# Designing a minibinder against a DUF995 domain protein

The target is a DUF995 domain-containing protein from Roseobacteraceae.

Target sequence: MIATFTAAFFATSALAEKKPKGAKPTDPQQIASLYAGKTSHWNNGGFAYWGPGGEYQGLNKTGDAIGVGKWYVTNRGKLCHESKWYWEEGGVAKSDDGTWCWDFVTAPDGVVWERFQEDKKNWYRHSAEKQRNGNTQKKKLASMRAKFGI

Starting binder: VTVDIGRAGERLVLVDGPEPGEVRIYPMPPTSPDRSSRARVRISAPPSALSRALRRTLRALLR

In silico complex, binder last:
């Protein structure tokens, strides 16, 4: 007998919202504690390792591009990494560098919100479960570093 | 400017950011032996046209 399952599940999704009213920049120490020593696992399959000594290592969703560099926080509620990315086009190694940043604010109710700066108007509630302790991609990162000689 | 925060092996490098009063705070490896290390300021260049497709991919990943 197949039991009909009609229970409504309210999955909290990370949908873009507007900046919460009355929010102020999140303290840099708090931002660092959310990320230092952890790997971000984003919904679209990319990864970022935020080394506790300031090392940054990233992978794109398809695992064919690697970024390496350093990360920092600011007294303006920012988390940034300065990194060089390596990929291939037609079997030819390519690289480029840049800086990518998120803004963090804490709403009056204590909830932390984040926005990727290139995403301009899209704010998301911070999802701590996307940050996993340690370097969860160490083997893939090592393989990719060897591939590009970095 | 390198700041020793008084914990064993924990150090920070403080660098003025691009805006007035902004400070970038770089963590350093534990037990760094380099006393002559200065804050490394990296001025971000705008993304190049050659890397824009990769950057679009990274934007989707970094939401």
């Amino acid at each position: 007998m197949i039991a009909t399952f009609t229970a409504a599940f309210f999955a909290t999704s990370a949908l873009a919202e507007k900046k919460p009213k009355g929010a102020k920049p999140t303290d840099p120490q708090q931002i660092a504690s959310l990320y230092a020593g952890k790997t971000s696992h984003w919904n679209n399959g990319g990864f970022a390792y935020w080394g506790p000594g300031g090392e940054y290592q990233g992978l794109n969703k398809t695992g064919d591009a690697i970024g390496v560099g350093k990360w920092y926080v600011t007294n303006r509620g920012k988390l940034c990494h300065e990194s060089k990315w390596y990929w291939e086009e037609g079997g030819v190694a390519k690289s480029d560098d840049g800086t990518w940043c998120w803004d963090f604010v804490t709403a009056p109710d204590g909830v932390v919100w984040e926005r990727f700066q290139e995403d301009k108007k899209n704010w998301y509630r911070h999802s701590a479960e996307k940050q996993r302790n340690g370097n969860t991609q160490k083997k893939k990162l090592a393989s990719m570093r060897a591939k590009f000689g970095i | 400017v390198t700041v020793d925060i008084g914990r064993a092996g924990e150090r920070l490098v403080l660098v003025d950011g691009p805006e007035p009063g902004e400070v970038r705070i770089y963590p350093m490896p534990p037990t760094s032996p380099d006393r002559s290390s200065r804050a490394r300021v990296r001025i971000s260049a705008p993304p190049s046209a050659l890397s824009r497709a990769l950057r679009r991919t990274l934007r989707a990943l970094l939401r």

Every structure and outcome described here is a computed prediction, and none comes from an experiment.

## The binder's strands, loops and helix

Step 1 makes four edits to the binder: Tyr26 to Trp and Arg40 to Ile on neighboring stretches of strand, Leu50 to Ala in a loop, and Leu62 to Arg in the helix. The starting binder has no reliable placement on the target, so the old residues have no known partners. Predicted affinity falls. The variant cannot be placed either, leaving no contacts to explain why, and the starting binder remains the working design.

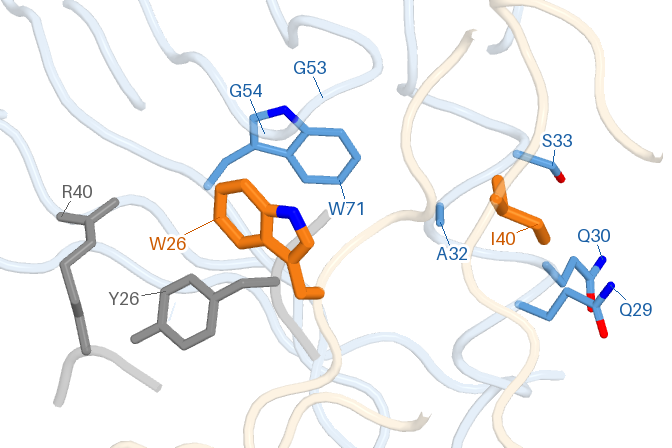
Tyr26 to Trp and Arg40 to Ile with target residues including Gly53, Gly54 and Trp71, with old side chains gray, new ones orange and the target blue. In every panel, a dashed line is a polar contact in that particular model; only those that persist from model to model count as bonds in the text.

Step 2 changes Glu22 to Ala in a loop, Val23 to Glu at the start of the third strand, and Arg59 to His in the helix, again with no known partners. The set is computed to be unfavorable and is dropped. The binder's position stays uncertain, and so does the cause.

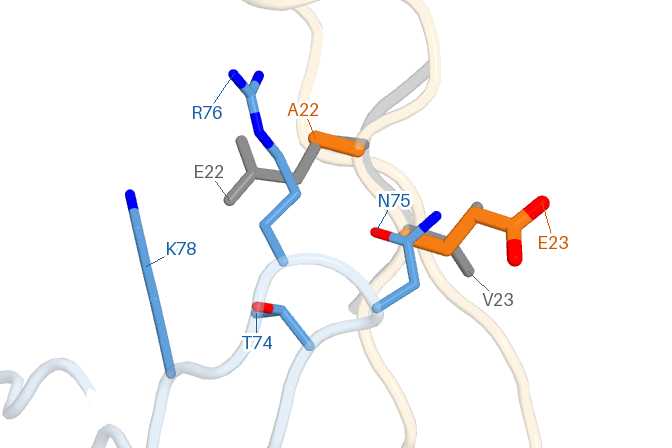
Val23 to Glu and Glu22 to Ala near target Thr74, Asn75, Arg76 and Lys78.

In step 3, the loop residue Ala8, which has no assignable contacts, becomes Gly. Predicted affinity is essentially unchanged. Removing this methyl group does not settle the binder on the target, and the edit is set aside.

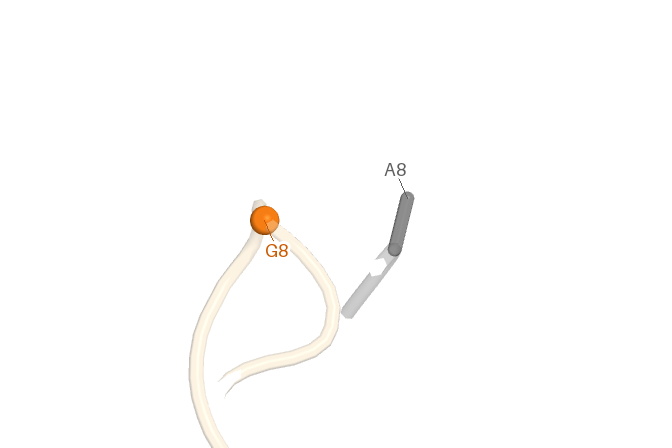
Ala8 to Gly, with the old binder laid onto the new pose and no target residue near enough to draw.

Step 4 combines Ala8 to Gly with Gly6 to Glu in the first strand, Tyr26 to Phe and, in the helix, Ala60 to Arg. None of the old residues has a known partner. Predicted affinity rises sharply, and all four edits enter the working design. The binder now docks in a defined way, with Phe26 against target Trp71 and Tyr72, and Arg60 grazing target Asp27, Pro28 and Asn75. Glu6 and Gly8 make no lasting contact, so any help from them is probably indirect. No single edit can claim the gain.

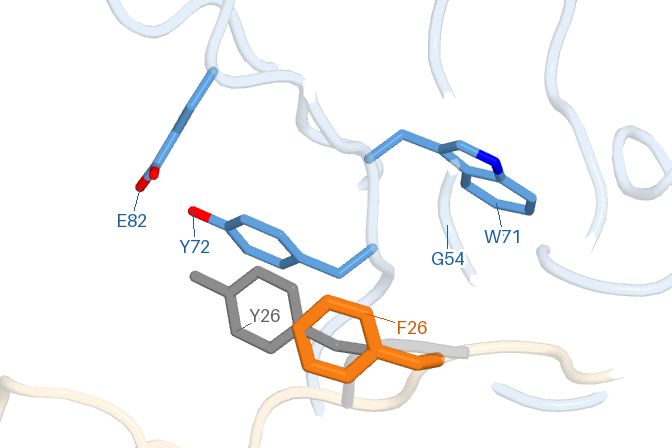
Tyr26 to Phe beside target Gly54, Trp71, Tyr72 and Glu82.

Step 5 edits Thr57 to Val, where the binder's helix brushes target Asn75. This swap of a hydroxyl for a methyl is computed to be unfavorable, so Thr57 stays. Val57 packs against Asn75, but binder Glu10, Pro27 and Pro29 lose their contacts with target Ser33, Ala36 and Pro52, respectively. A nonpolar group beside a polar amide may be a poor fit that shifts the binder.

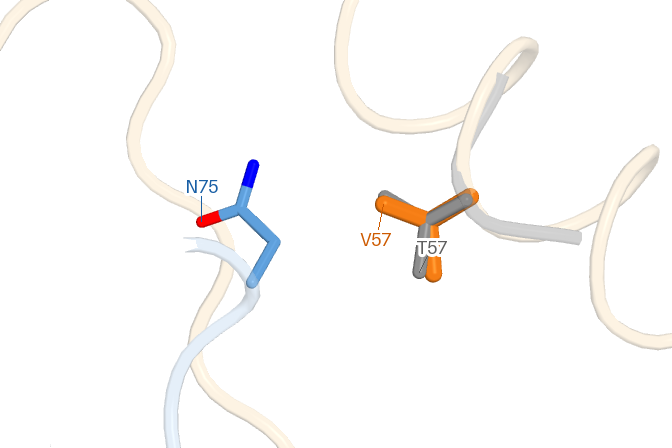
Thr57 to Val next to target Asn75.

## The strand facing target Trp71 and Tyr72

Step 6 changes Pro27 to Arg in the third strand. The proline rests on target Ala36 and Trp71 and shares a backbone hydrogen bond with target Gly53. Predicted affinity rises, and Arg27 is carried forward. It keeps both packing partners and hydrogen-bonds to the backbone of target Pro52. Farther along, binder Glu22 gains packing on target Arg76 and a salt bridge with target Lys78, while binder Glu10, Met28 and Pro29 lose contacts. The benefit may come from this wider adjustment as much as from the arginine itself.

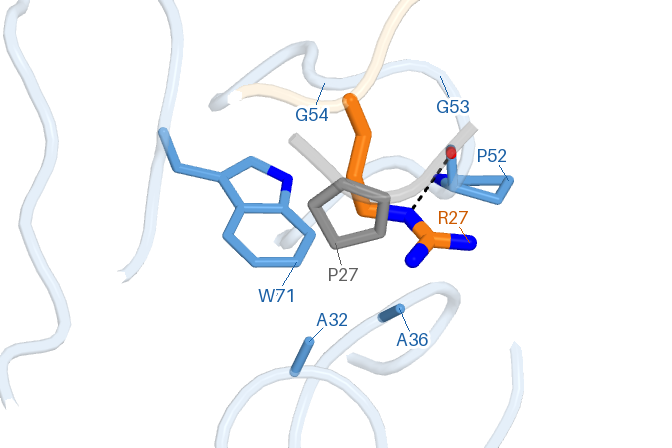
Pro27 to Arg with target Ala36, Pro52, Gly53 and Trp71.

Step 7 turns Arg24 to Ser. The arginine lies against target Tyr72, hydrogen-bonds to it and forms a salt bridge with target Glu82. With serine, predicted affinity falls, and the edit is discarded. Ser24 still touches Tyr72 but makes neither polar interaction. The site likely needs a side chain long enough to cross the ring and bring a positive charge to the glutamate.

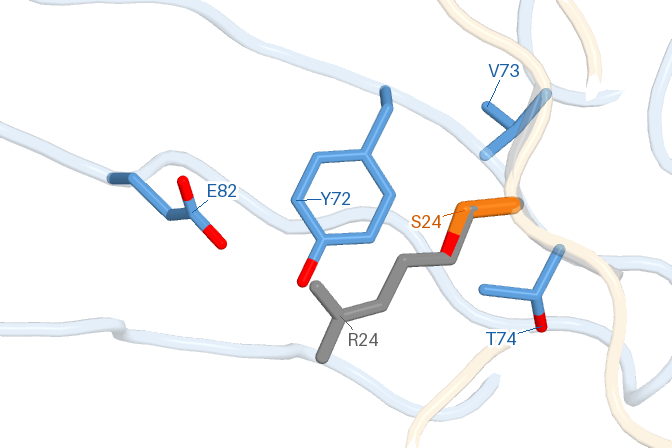
Arg24 to Ser near target Tyr72 and Glu82.

Step 8 shortens four side chains: Val23 to Ala, Phe26 to Leu, Arg60 to Lys and Leu61 to Val. On the target, Val23 packs and hydrogen-bonds at Asn75, Phe26 meets Tyr72, Arg60 now forms a salt bridge with Asp27, and Leu61 leans on Gln29. The combination is computed to be strongly unfavorable and is not kept. Ala23 and Leu26 retain their partners, but both helix positions lose theirs. Lost reach from the helix is a plausible cause, although the smaller strand residues may also bury less surface.

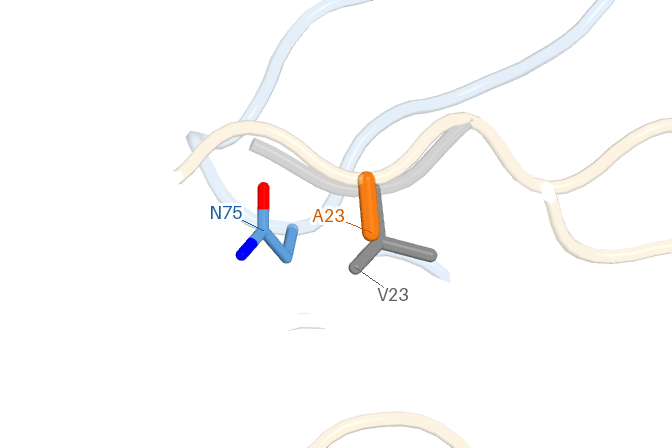
Val23 to Ala beside target Asn75.

Step 9 edits Phe26 to Tyr, Arg27 to Pro and Ile43 to Leu. Phe26 touches target Tyr72, Arg27 contacts target Ala36, Pro52 and Trp71, and Ile43, in the fourth strand, has no steady partner. Predicted affinity rises, and the working design takes all three edits. Tyr26 keeps the ring packing and adds a hydrogen bond to target Glu82, Pro27 sits on target Gly54 and Trp71, and Leu43 still makes no lasting contact.

The new hydrogen bond is an appealing explanation, since phenylalanine has no hydroxyl to offer a carboxylate, but it is not tested alone. Positions 26 and 27 are also back to their starting residues, which shows that the docking seen in step 4 does not require Phe26.

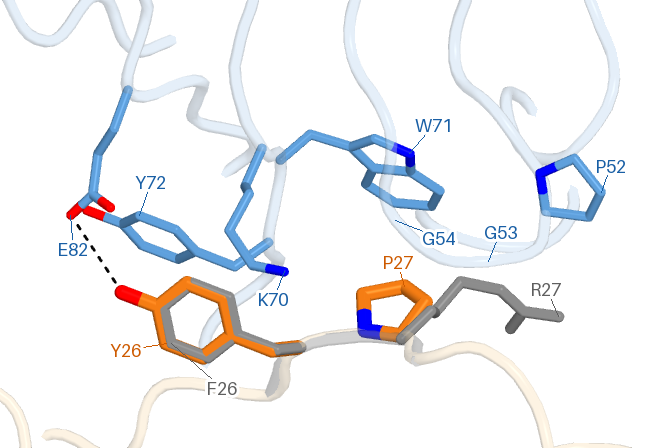
Arg27 to Pro and Phe26 to Tyr with target Gly54, Trp71, Tyr72 and Glu82.

## The loop and strand along target Val73 to Lys78

Step 10 changes Pro20, Val23 and Arg60 each to Leu. The backbone of Pro20 hydrogen-bonds to target Arg76, Val23 engages target Asn75, and Arg60 now only skims target Gln29. Predicted affinity falls, so the working design stands. Leu20 and Leu23 preserve the old contacts, while Leu60 has none. So small a change in contacts explains little, though the loop may miss proline's rigidity, or the strand its β-branched valine.

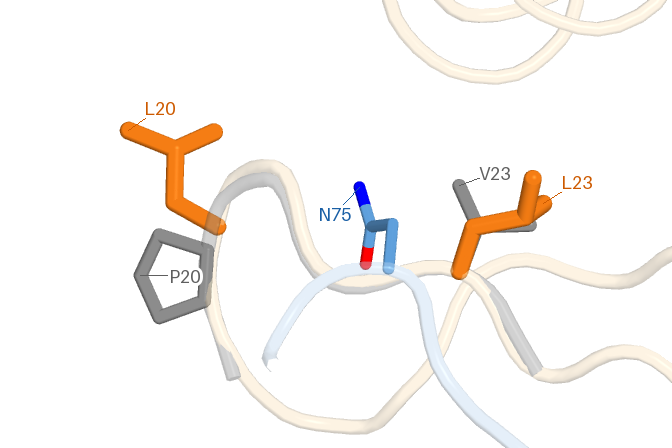
Val23 to Leu and Pro20 to Leu, with target Asn75.

Step 11 brings Arg24 to Pro, Ile25 to Tyr and Arg60 to Asn. Arg24 holds target Tyr72 and Glu82, and Arg60 lightly touches target Gln29. Ile25 packs on target Pro28 and Val73 and pairs its backbone with Val73. The result is computed to be highly unfavorable and is rejected. The binder no longer has a dependable position. Proline removes a charge and a backbone NH from the strand, and tyrosine may crowd the space isoleucine fills, so either could be disruptive.

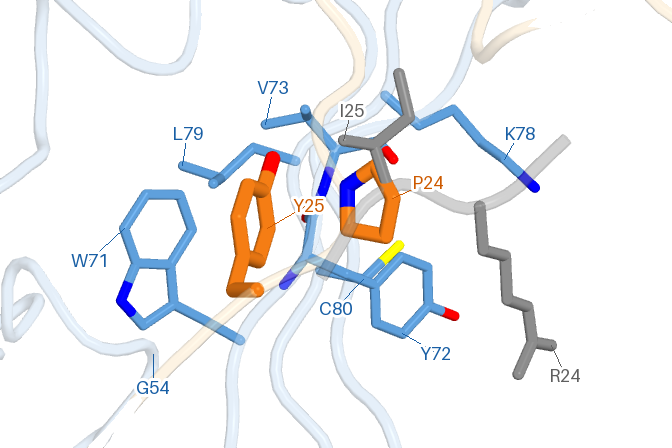
Ile25 to Tyr and Arg24 to Pro, laid onto the earlier design's pose, near target Trp71, Tyr72 and Val73.

In step 12, the edits are Glu22 to Pro, Ile25 to Val and Arg60 to Leu. Glu22 contacts target Arg76 and Lys78, Ile25 sits against target Pro28 and Val73, and Arg60 brushes target Gln29. Predicted affinity falls steeply, and none is retained. Again the docking becomes uncertain. Proline cannot make the salt bridge and may distort the loop, while valine, one carbon short of isoleucine, may pack less fully.

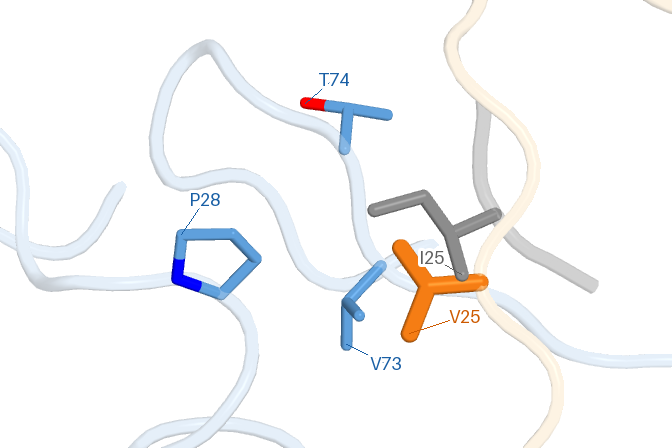
Ile25 to Val with target Pro28, Val73 and Thr74.

Step 13 edits Gly21 to Asp, Glu22 to Ser and Leu61 to Tyr. The backbone of Gly21 hydrogen-bonds to target Asn75, Glu22 pairs with target Lys78 and packs on Arg76, and Leu61 touches target Gln29. A large fall in predicted affinity follows, leaving the working design as it is. No reliable complex is modelled. Serine lacks the charge and length to pair with lysine as glutamate does, but the other two edits could share the blame.

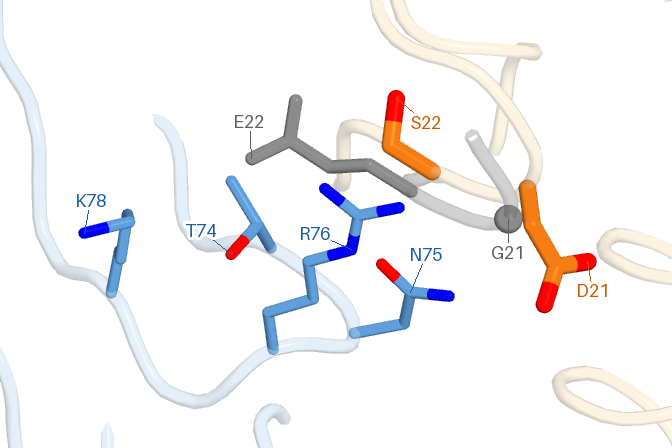
Glu22 to Ser and Gly21 to Asp near target Asn75, Arg76 and Lys78.

Step 14 pairs Gly21 to Asp with Pro27 to Phe and Pro29 to Arg. On the target, Gly21 bonds to Asn75, Pro27 rests on Gly54 and Trp71, and the loop residue Pro29 rests on Gly53. These edits are computed to be unfavorable and are left behind. The binder stays docked and Asp21 keeps the backbone bond, so aspartate need not undo the pose. Phe27 packs on target Ala32, Trp71 and Val73, while Arg29 only grazes Gly53. The added packing may fail to repay the loss of two rigid prolines.

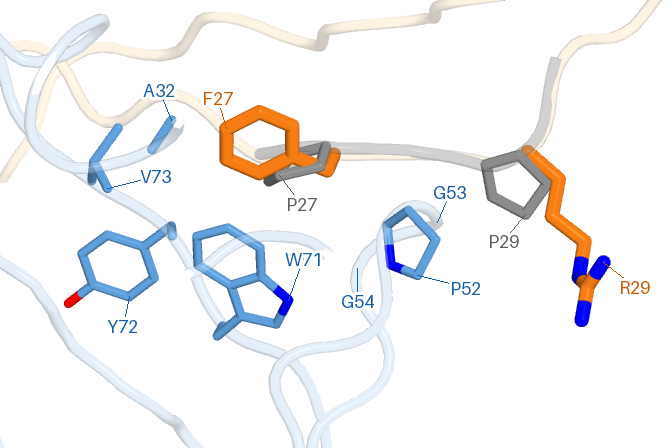
Pro27 to Phe and Pro29 to Arg with target Ala32, Gly53, Trp71 and Val73.

Step 15 changes Glu22 to Lys, Val23 to Met, Ile25 to Leu and Pro27 to Val. The old residues touch, in turn, target Arg76 and Lys78, Asn75, Pro28 and Val73, and Gly54 and Trp71. Predicted affinity falls far below that of the working design, which is kept. The variant has no trustworthy placement. Lys22 would put a positive charge beside two others, and losing two β-branched residues may weaken the strand.

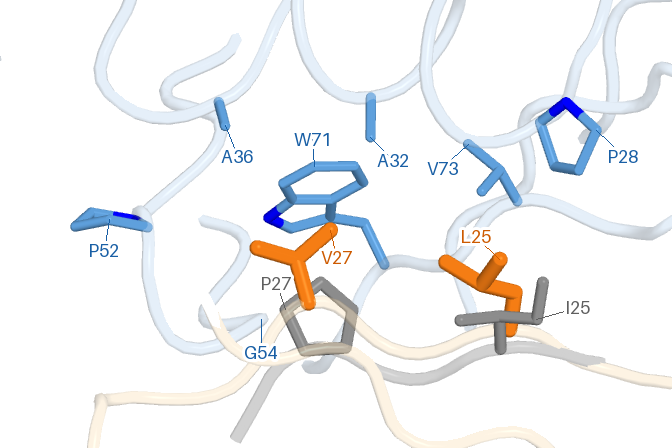
Pro27 to Val and Ile25 to Leu near target Pro28, Ala36, Trp71 and Val73.

Step 16 makes the edits Gly21 to Tyr, Arg24 to Val and Tyr26 to Leu. Gly21 bonds to target Asn75, while Arg24 and Tyr26 each engage target Tyr72 and Glu82. The trio is computed to be very unfavorable and is not adopted. A defined complex is lost. Neither valine nor leucine can hydrogen-bond to Glu82 through its side chain, and the bulky ring at position 21 may also strain the loop.

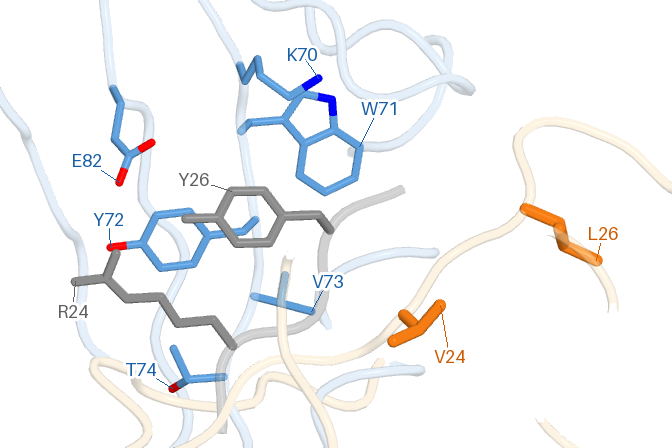
Tyr26 to Leu and Arg24 to Val, laid onto the earlier design's pose, near target Tyr72 and Glu82.

Step 17 changes only Gly21 to Gln, at the residue whose backbone hydrogen-bonds to target Asn75. Predicted affinity falls sharply, and Gly21 stays. This one edit is enough to leave the binder without a reliable pose. The loop may need a backbone shape that glycine adopts easily. Aspartate accommodates such turns better than most residues, which could explain why the docking survives in step 14.

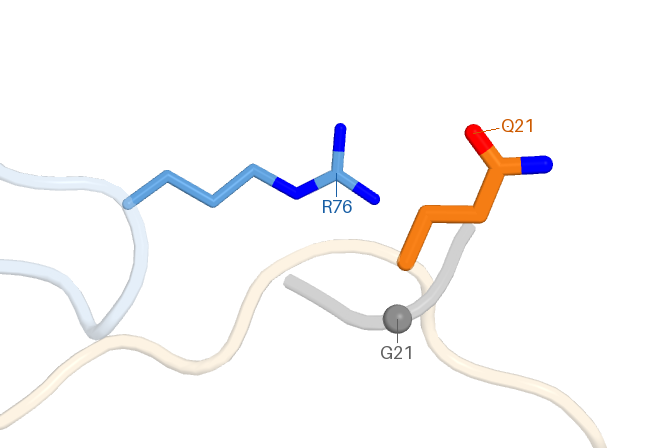
Gly21 to Gln near target Arg76.

## The whole interface

The best design is the one from step 9, with a confidently modelled interface and a predicted affinity far above that of the start.

Final binder: VTVDIERGGERLVLVDGPEPGEVRIYPMPPTSPDRSSRARVRLSAPPSALSRALRRTLRRLLR

It differs from the start by Gly6 to Glu, Ala8 to Gly, Ile43 to Leu and Ala60 to Arg. None of these holds a firm target contact, so together they may act by supporting a fold that presents residues already there.

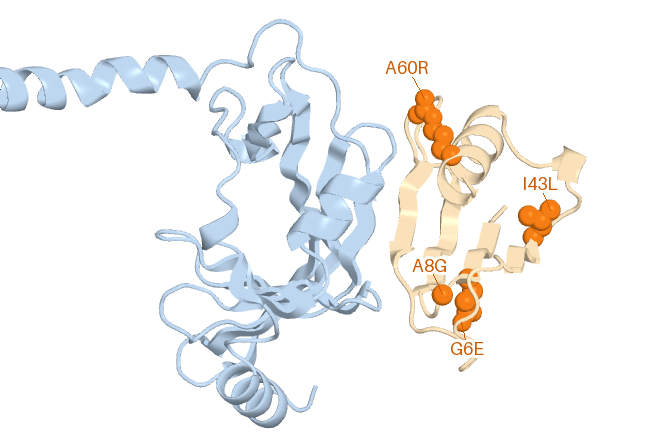
The final complex, with the target pale blue, the binder pale orange and side chains that differ from the start as orange spheres.

The predictions favor a binder whose residues 20 to 27 run along target Trp71 to Lys78, with backbone hydrogen bonds to Val73, Asn75 and Arg76. The clearest preferences, each tested alone, are for glycine over glutamine at binder position 21, a long, positive arginine over serine at 24, and threonine over valine at 57.

Combined edits suggest the rest. The models favor an acidic residue at binder position 22 for target Lys78, β-branched Val23 and Ile25 in the strand, and Tyr26 to pack on target Tyr72 and bond to Glu82. At the edges, Pro27 meets target Trp71, where arginine also fits, Pro29 covers target Gly53, and Leu61 reaches target Gln29. The predictions weigh against large side chains at 21, proline or positive charge at 22, removing the partners of target Glu82, and shortening the helix side chains at 60 and 61.